The target was a YtzH-like protein from Brevibacillus, with this sequence: MQDLVQKYEQTVSEEDQLIRSIQTCEEVITLLVDFIYAQNQDCQAEIIREAIEAIHQTESRLRGNLLHTRIEKTLLSAQMKKYIPPVLTS

The starting design was a 74-residue minibinder: NDNREKYRKQLGILRTAYKNLRDAKKKVEKALEKNEDDEEAAAALEFIISKISDLLDQVVEAIIKLLEKIEEDQ

Structure prediction before any mutation:
């Protein structure tokens, strides 16, 4: 039981870290788009678009890990519920 | 189930994320070099670079935690 609780808490921590990382990816993309809009130089726009694409790919991969982490969290929660003995009613 | 395959898949995703963020950082650094004379543009690009550096740190931390899980399962 104590090992399951520790693994659950670690998984929640990982979930929180992934959420923050994804939010930062979205913030960076917004900042880069704003920079392109403010600039009137086409050659720099190409470099910034490539950066946006790389960050977008990173966000997509982090969202895949987030899904996996949420599934693990759900399975650990179910395992923890199994350690409550069933009450037999006779 | 098979925790080793699950952890290796997650590790691969994080390694790819690290490489993509590093490449994005390099591209923004190139844009900063071309805008050093524009104080407002340079400040904006430096802020963006700082945020990408924060992401790189978070991915490294996640990689380290995942490696610890792999060692604990052996």

The site lay along the target's helices, and two binder helices covered it. Binder helix 1 followed the target from Gln44 to Glu72, passing Ala51, Ala54 and Ile55 before reaching a polar stretch around Arg61, Asn65 and His68. Binder helix 2 ran back over the target's hydrophobic Phe35, Leu32, Leu31 and Val28, then past Cys25, Thr24 and Ser21 toward Glu14. Nothing was measured in a lab: the structures and the effect of every substitution came from computational prediction.

The first candidate, Leu55Val in binder helix 2, was a poorer predicted binder than the starting design. Leucine had rested against the target's Ser21, Thr24 and Cys25, whereas with valine the binder could not be placed reliably. Valine is shorter and less comfortable in a helix, so it probably fitted this spot less well.

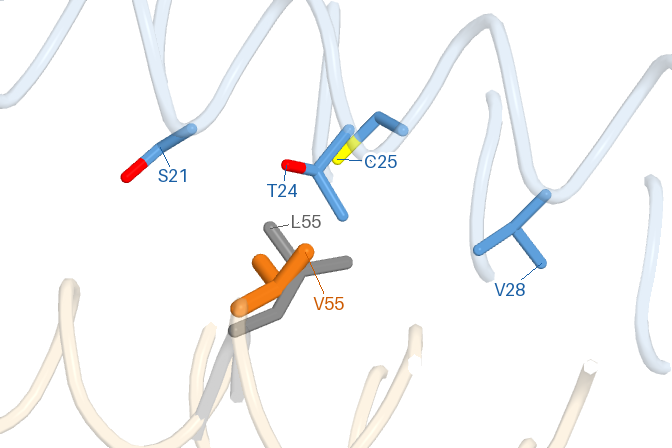
Leu55Val is shown with the old side chain in gray, the new one in orange, and target Ser21, Thr24, Cys25 and Val28 in blue. Dashes in these pictures mark polar contacts in a single prediction; some don't hold up in repeat predictions, and the text doesn't count them.

With Leu14Lys in helix 1, predicted affinity fell sharply. The leucine had only grazed target Leu62 and Asn65, and the variant gave no trustworthy arrangement of the complex. Such light contact hardly explained so large a loss. Perhaps the leucine helped hold the binder's helices together, or lysine brought a charge into a partly buried space.

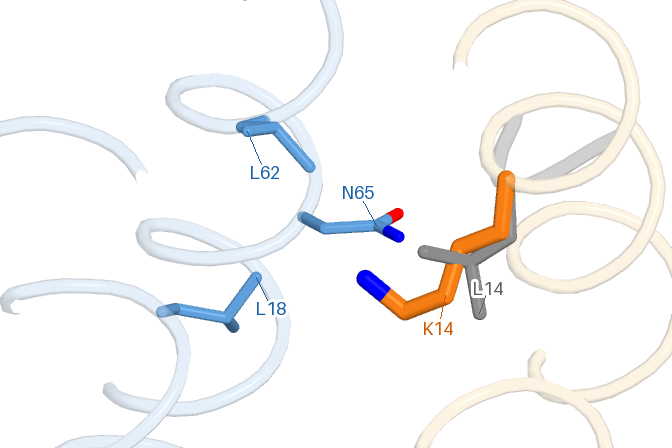
The Leu14Lys variant is laid onto the earlier design's pose, beside target Leu18, Leu62 and Asn65.

Ile52Val, in helix 2, was predicted to bind more weakly, leaving the starting design as the running best. Isoleucine had spanned target Val28 and Ile55, and after the substitution the binder's placement became uncertain. The two side chains differ by a single carbon, which suggested that this hydrophobic patch needed to be filled closely.

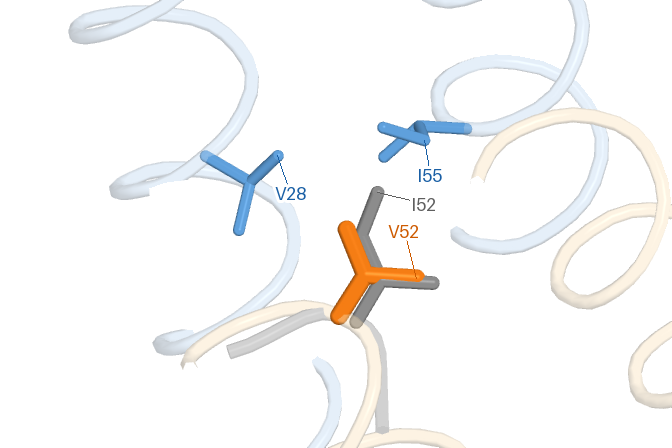
Ile52Val is shown with target Val28 and Ile55.

Ala44Lys, near the start of helix 2, gave a better predicted binder and became the running best. Alanine had made no consistent contact with the target, and lysine just reached target Ala38, while binder Gln10 lost its packing against target His68. These contacts did not readily explain the gain, although a long side chain with a charged tip generally suits the exposed edge of an interface.

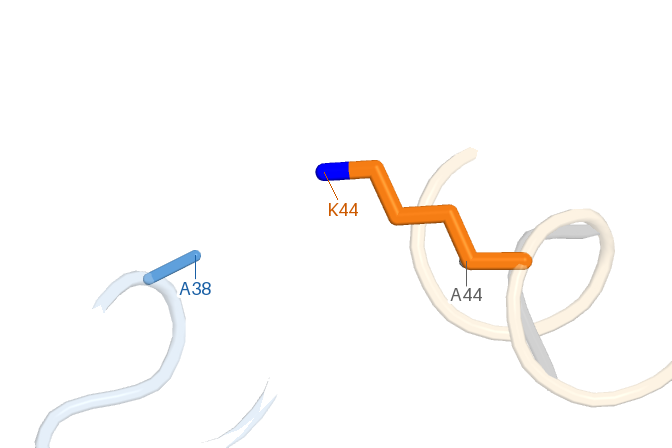
Ala44Lys is shown beside target Ala38.

Predicted affinity rose when Asn20Asp was added in helix 1, and this substitution was carried forward with Lys44. Asparagine had lain against target Ala54, whereas aspartate formed a salt bridge with target Arg61. Since the two side chains are nearly the same size, the likely benefit was a negative charge within reach of the arginine.

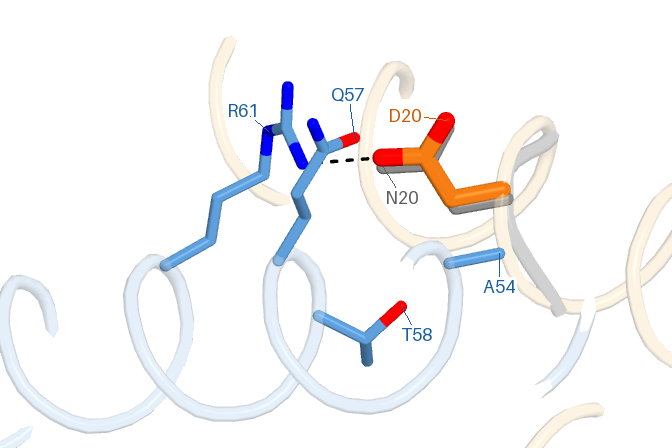
Asn20Asp appears among target Ala54, Gln57, Thr58 and Arg61.

Glu61Arg in helix 2 left predicted affinity about where it was and was not kept. The glutamate had made only glancing contact with target Gln17, and arginine found no lasting partner. That a full charge reversal mattered so little suggested a position facing mostly solvent.

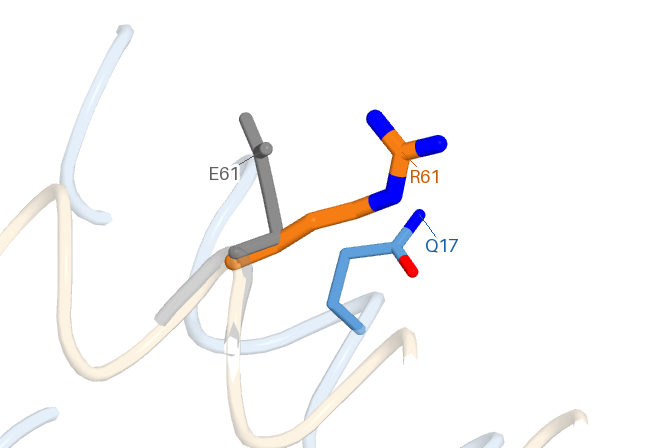
Glu61Arg is shown near target Gln17.

The candidate carrying Lys51His in helix 2 was a poorer predicted binder than the running best. Lysine had lain along target Thr24 and Glu27, forming a salt bridge with the latter. Histidine touched Thr24 and Val28 but lost Glu27 altogether. Its short, mostly uncharged ring apparently replaced neither the charge nor the aliphatic packing of lysine.

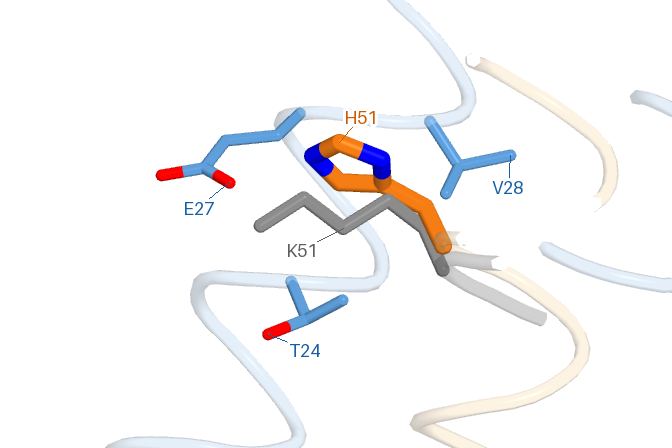
Lys51His is shown with target Thr24, Glu27 and Val28.

Ala31Tyr, toward the end of helix 1, was predicted to bind about as tightly as the running best and was set aside. Alanine had contacted target Ile48. Tyrosine kept that contact, reached target Phe35, and made hydrogen bonds to target Gln39 and Asp42, while binder Lys34 came away from target Gln44. The additions may have been offset by that loss, or by the cost of taking polar groups out of water.

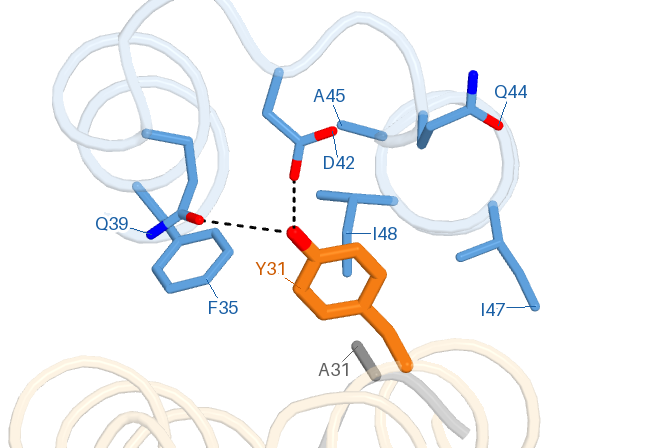
Ala31Tyr is shown with nearby target residues, including Phe35, Gln39, Asp42, Gln44 and Ile48.

With Ile13Asn in helix 1, predicted affinity rose sharply, and the running best now carried Asn13, Asp20 and Lys44. Isoleucine had pressed against target Arg61 and Asn65. Asparagine stayed against Arg61 and made a hydrogen bond to Asn65, and binder Gln10 gained a backbone hydrogen bond to that same target residue. The amide probably satisfied a polar group that the hydrocarbon side chain could only cover.

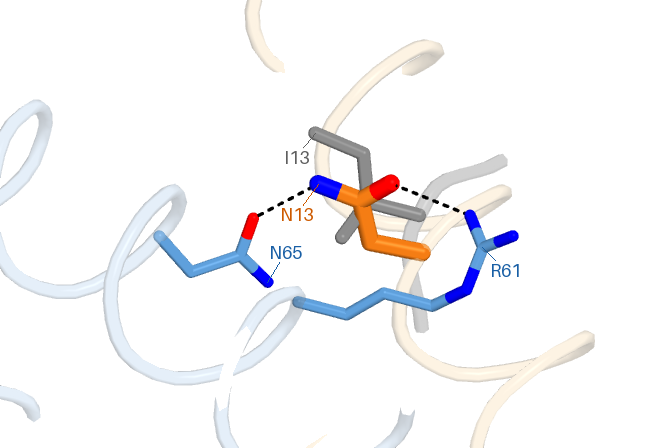
Ile13Asn is shown beside target Arg61 and Asn65.

Lys51Leu made no appreciable difference to predicted affinity, so lysine stayed. Leucine gave up the salt bridge with target Glu27 but packed against that residue, Thr24 and Val28. Elsewhere, binder Asp20 met target Ala54, and binder Lys44 lost a contact it had by then made with target Phe35. The salt bridge thus seemed replaceable by good aliphatic packing, which histidine had presumably not supplied.

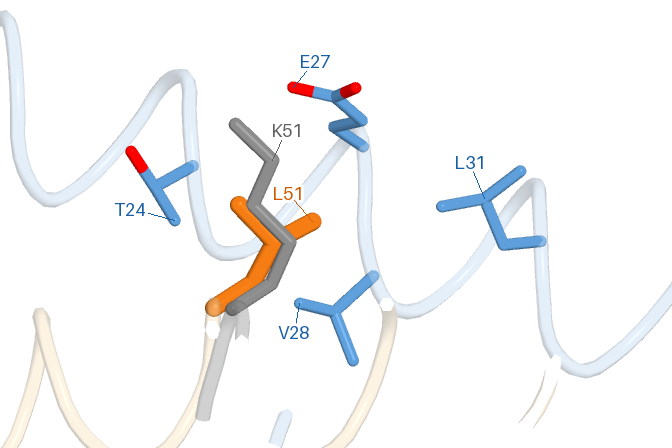
Lys51Leu appears with target Thr24, Glu27, Val28 and Leu31.

Thr16Gln in helix 1 was neither a better nor a poorer predicted binder, and it was not adopted. Both side chains leaned on target Arg61. Binder Asp20 gained contact with target Ala54, while binder Tyr7 lost a hydrogen bond to target Glu72. Glutamine's extra length apparently found nothing more to do beside the arginine.

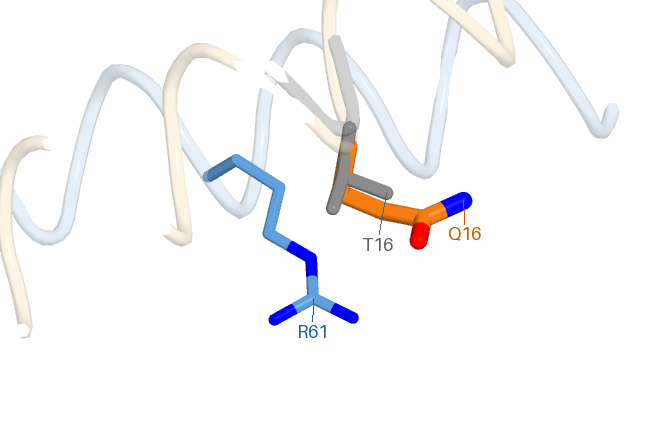
Thr16Gln is shown next to target Arg61.

Predicted affinity held steady with Lys30Glu in helix 1, and the running best stood. Lysine had packed against target Ile47, which glutamate only skimmed. Neither that contact nor the sign of the charge seemed to count for much here.

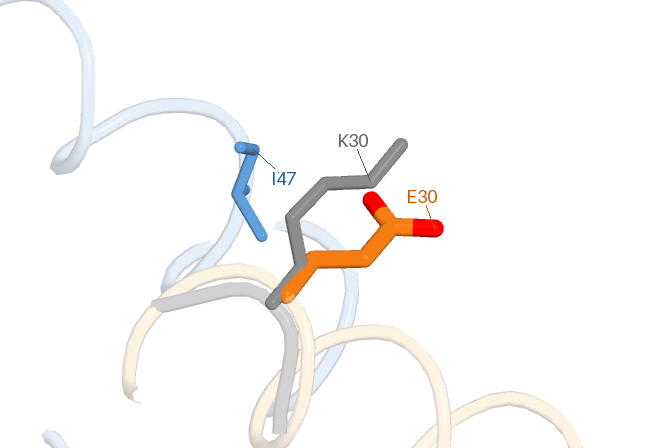
Lys30Glu is shown with target Ile47.

Lys6Glu, near the binder's amino terminus, was predicted to bind about as well as the running best and was not retained. Lys6 had formed a salt bridge with target Glu72 in the starting design, but it no longer had a stable partner in the running best. Glutamate settled against target His68. There was apparently little to lose at this position, and little gained from the new contact.

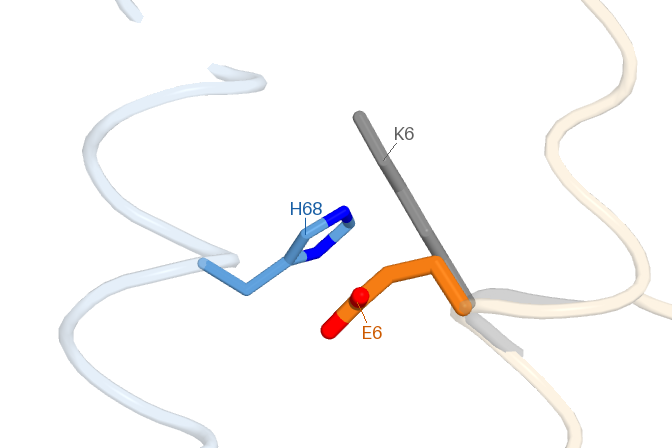
Lys6Glu is shown beside target His68.

The Ala24Phe candidate, altered in helix 1, was predicted to bind more weakly. Alanine had sat against target Ala51 and Ile55, and phenylalanine reached Val28 and Leu32 as well. Contacts shifted along the interface: binder Tyr7 and Gln58 gained some, but binder Lys27 lost its packing against target Ile47 and Glu50, and binder Gln10 left target His68. The ring may have wedged into a space suited to a methyl group, disturbing the seating of helix 1.

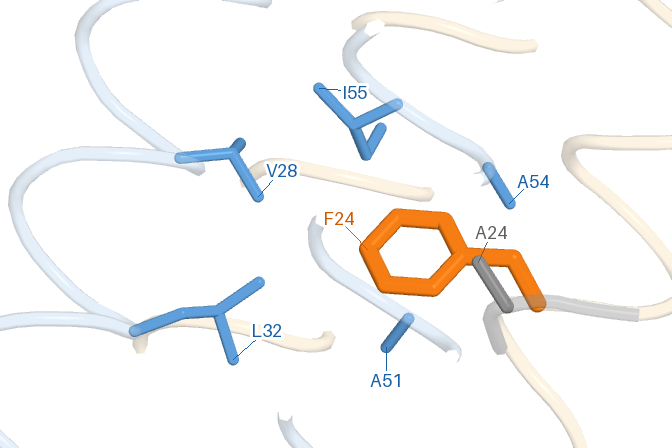
Ala24Phe appears among target Val28, Leu32, Ala51, Ala54 and Ile55.

Lys34Gln, at the end of helix 1, left predicted affinity essentially unchanged and was dropped. A faint contact with target Ile47 gave way to a faint one with target Gln44. This looked like a peripheral position where either polar side chain would serve.

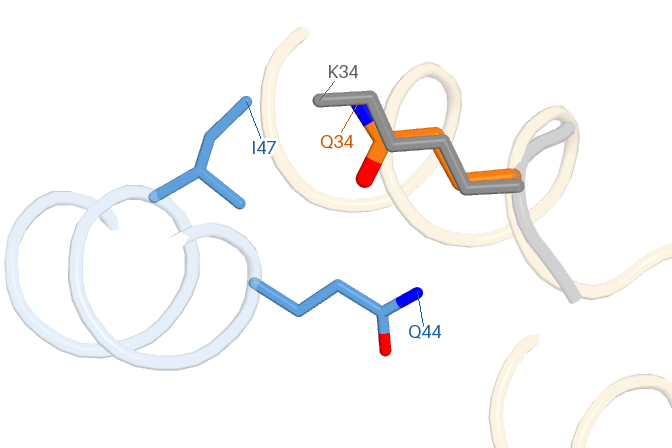
Lys34Gln is shown near target Gln44 and Ile47.

Asp23Lys in helix 1 gave a comparable predicted binder, so the aspartate remained. Neither side chain engaged the target consistently, and the only contact gained was between binder Asp20 and target Ala54. The reversed charge was probably too far from the target to matter.

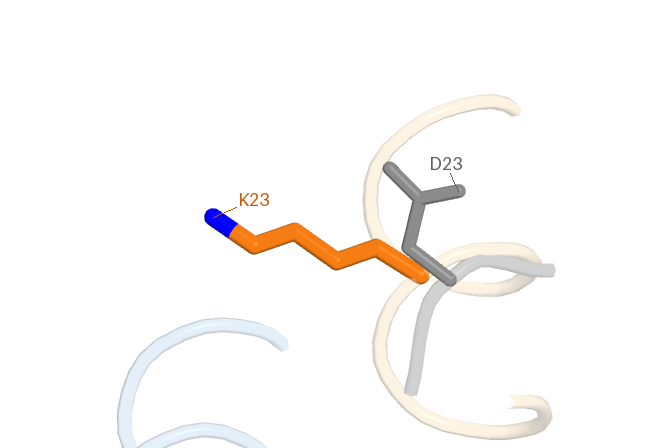
Asp23Lys is shown alone, with no target residue close enough to be drawn.

With Gln58Tyr in helix 2, predicted affinity stayed level, and the running best was unchanged. Glutamine's hydrogen bond to target Ser21 was exchanged for packing against target Gln17, Leu18 and Ser21. Binder Asp20 and Lys51 picked up contacts, but binder Tyr7 and Lys69 lost their polar links to target Glu72, and binder Lys44 left target Phe35. The gains and losses plausibly cancelled.

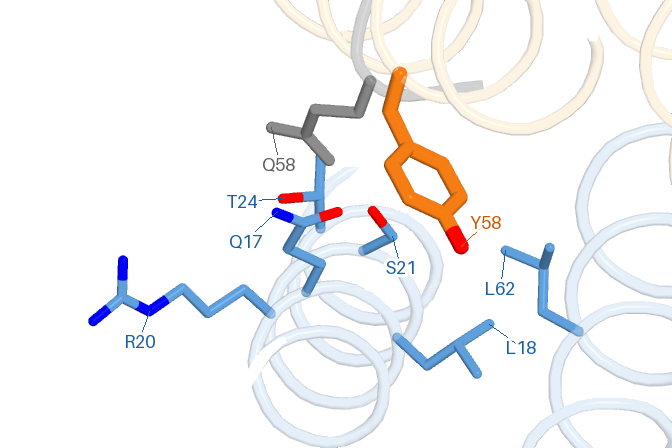
Gln58Tyr is shown with target Gln17, Leu18, Arg20, Ser21, Thr24 and Leu62.

Ala31Leu roughly matched the running best in predicted affinity and was not carried forward. Alanine by now only brushed target Ile48, whereas leucine lay against target Gln44, Ile47 and Ile48. Binder Ala24 meanwhile lost its contact with target Ala51. As with tyrosine, there seemed to be room for a larger side chain here but no net reward for it.

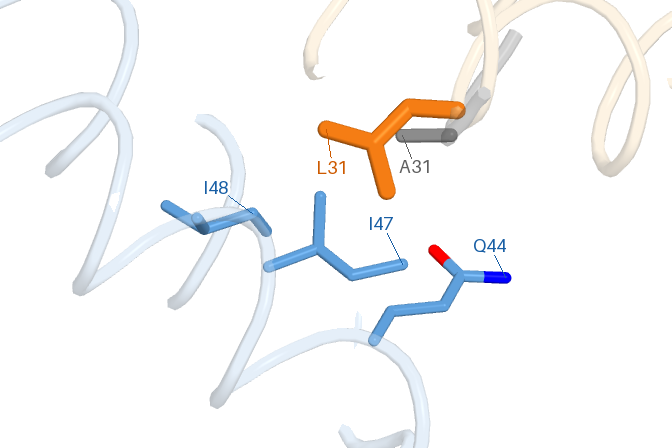
Ala31Leu is shown beside target Gln44, Ile47 and Ile48.

Leu55Tyr in helix 2 was a far poorer predicted binder. Tyrosine kept leucine's contacts with target Ser21, Thr24 and Cys25 and extended to Leu62. On the binder's other helix, however, Tyr7 lost its hydrogen bond to target Glu72, Gln10 its packing against target His68, and Asn13 its packing against target Arg61. Taken with the valine result, this suggested a space sized for leucine, where extra bulk disturbed the neighbouring helix.

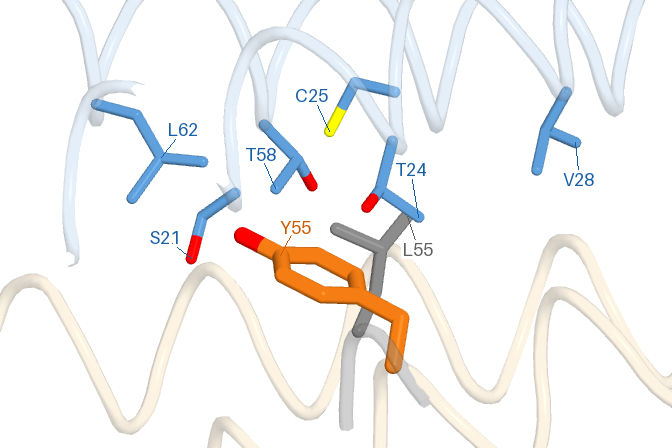
Leu55Tyr appears with target Ser21, Thr24, Cys25, Val28, Thr58 and Leu62.

The best design overall was Ile13Asn/Asn20Asp/Ala44Lys, predicted to bind far more tightly than the starting design: NDNREKYRKQLGNLRTAYKDLRDAKKKVEKALEKNEDDEEAAAKLEFIISKISDLLDQVVEAIIKLLEKIEEDQ

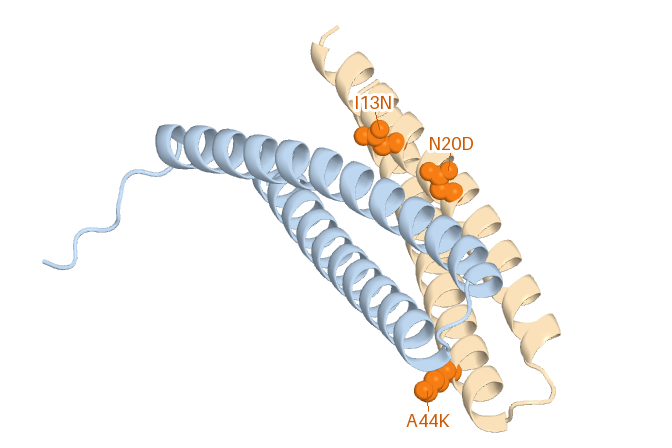
The whole final complex is shown with the target in pale blue, the binder in pale orange, and the side chains of Ile13Asn/Asn20Asp/Ala44Lys as orange spheres.

Against this target, the predictions favored a closely fitted hydrophobic centre. That meant binder Ile52 against target Val28 and Ile55, binder Leu55 against target Ser21, Thr24 and Cys25, and a small binder Ala24 opposite target Ala51 and Ile55. They also strongly preferred leucine to lysine at binder position 14, despite its slight contact. Binder Ala41, Leu45, Phe47 and Ile48 covered the target's Leu31, Leu32 and Phe35 patch, although none of them was varied.

Around target Arg61 and Asn65, the predictions favored short polar partners. A hydrogen-bonding asparagine at binder position 13 brought the largest gain. Aspartate was preferred at position 20, though its salbridge-forming contact with Arg61 was not among those of the final model, so its role there was less certain. Lysine was preferred to alanine at binder position 44, where it ended up against target Phe35. Binder position 51 accepted either lysine or leucine, both of which stayed in contact with target Glu27.

The tested substitutions at binder positions 6, 16, 23, 30, 31, 34, 58 and 61 made little predicted difference, even when they added contacts. What the predictions argued against was trimming position 52 or 55 to valine, putting a large aromatic ring at 24 or 55, placing histidine at 51, or introducing lysine at 14.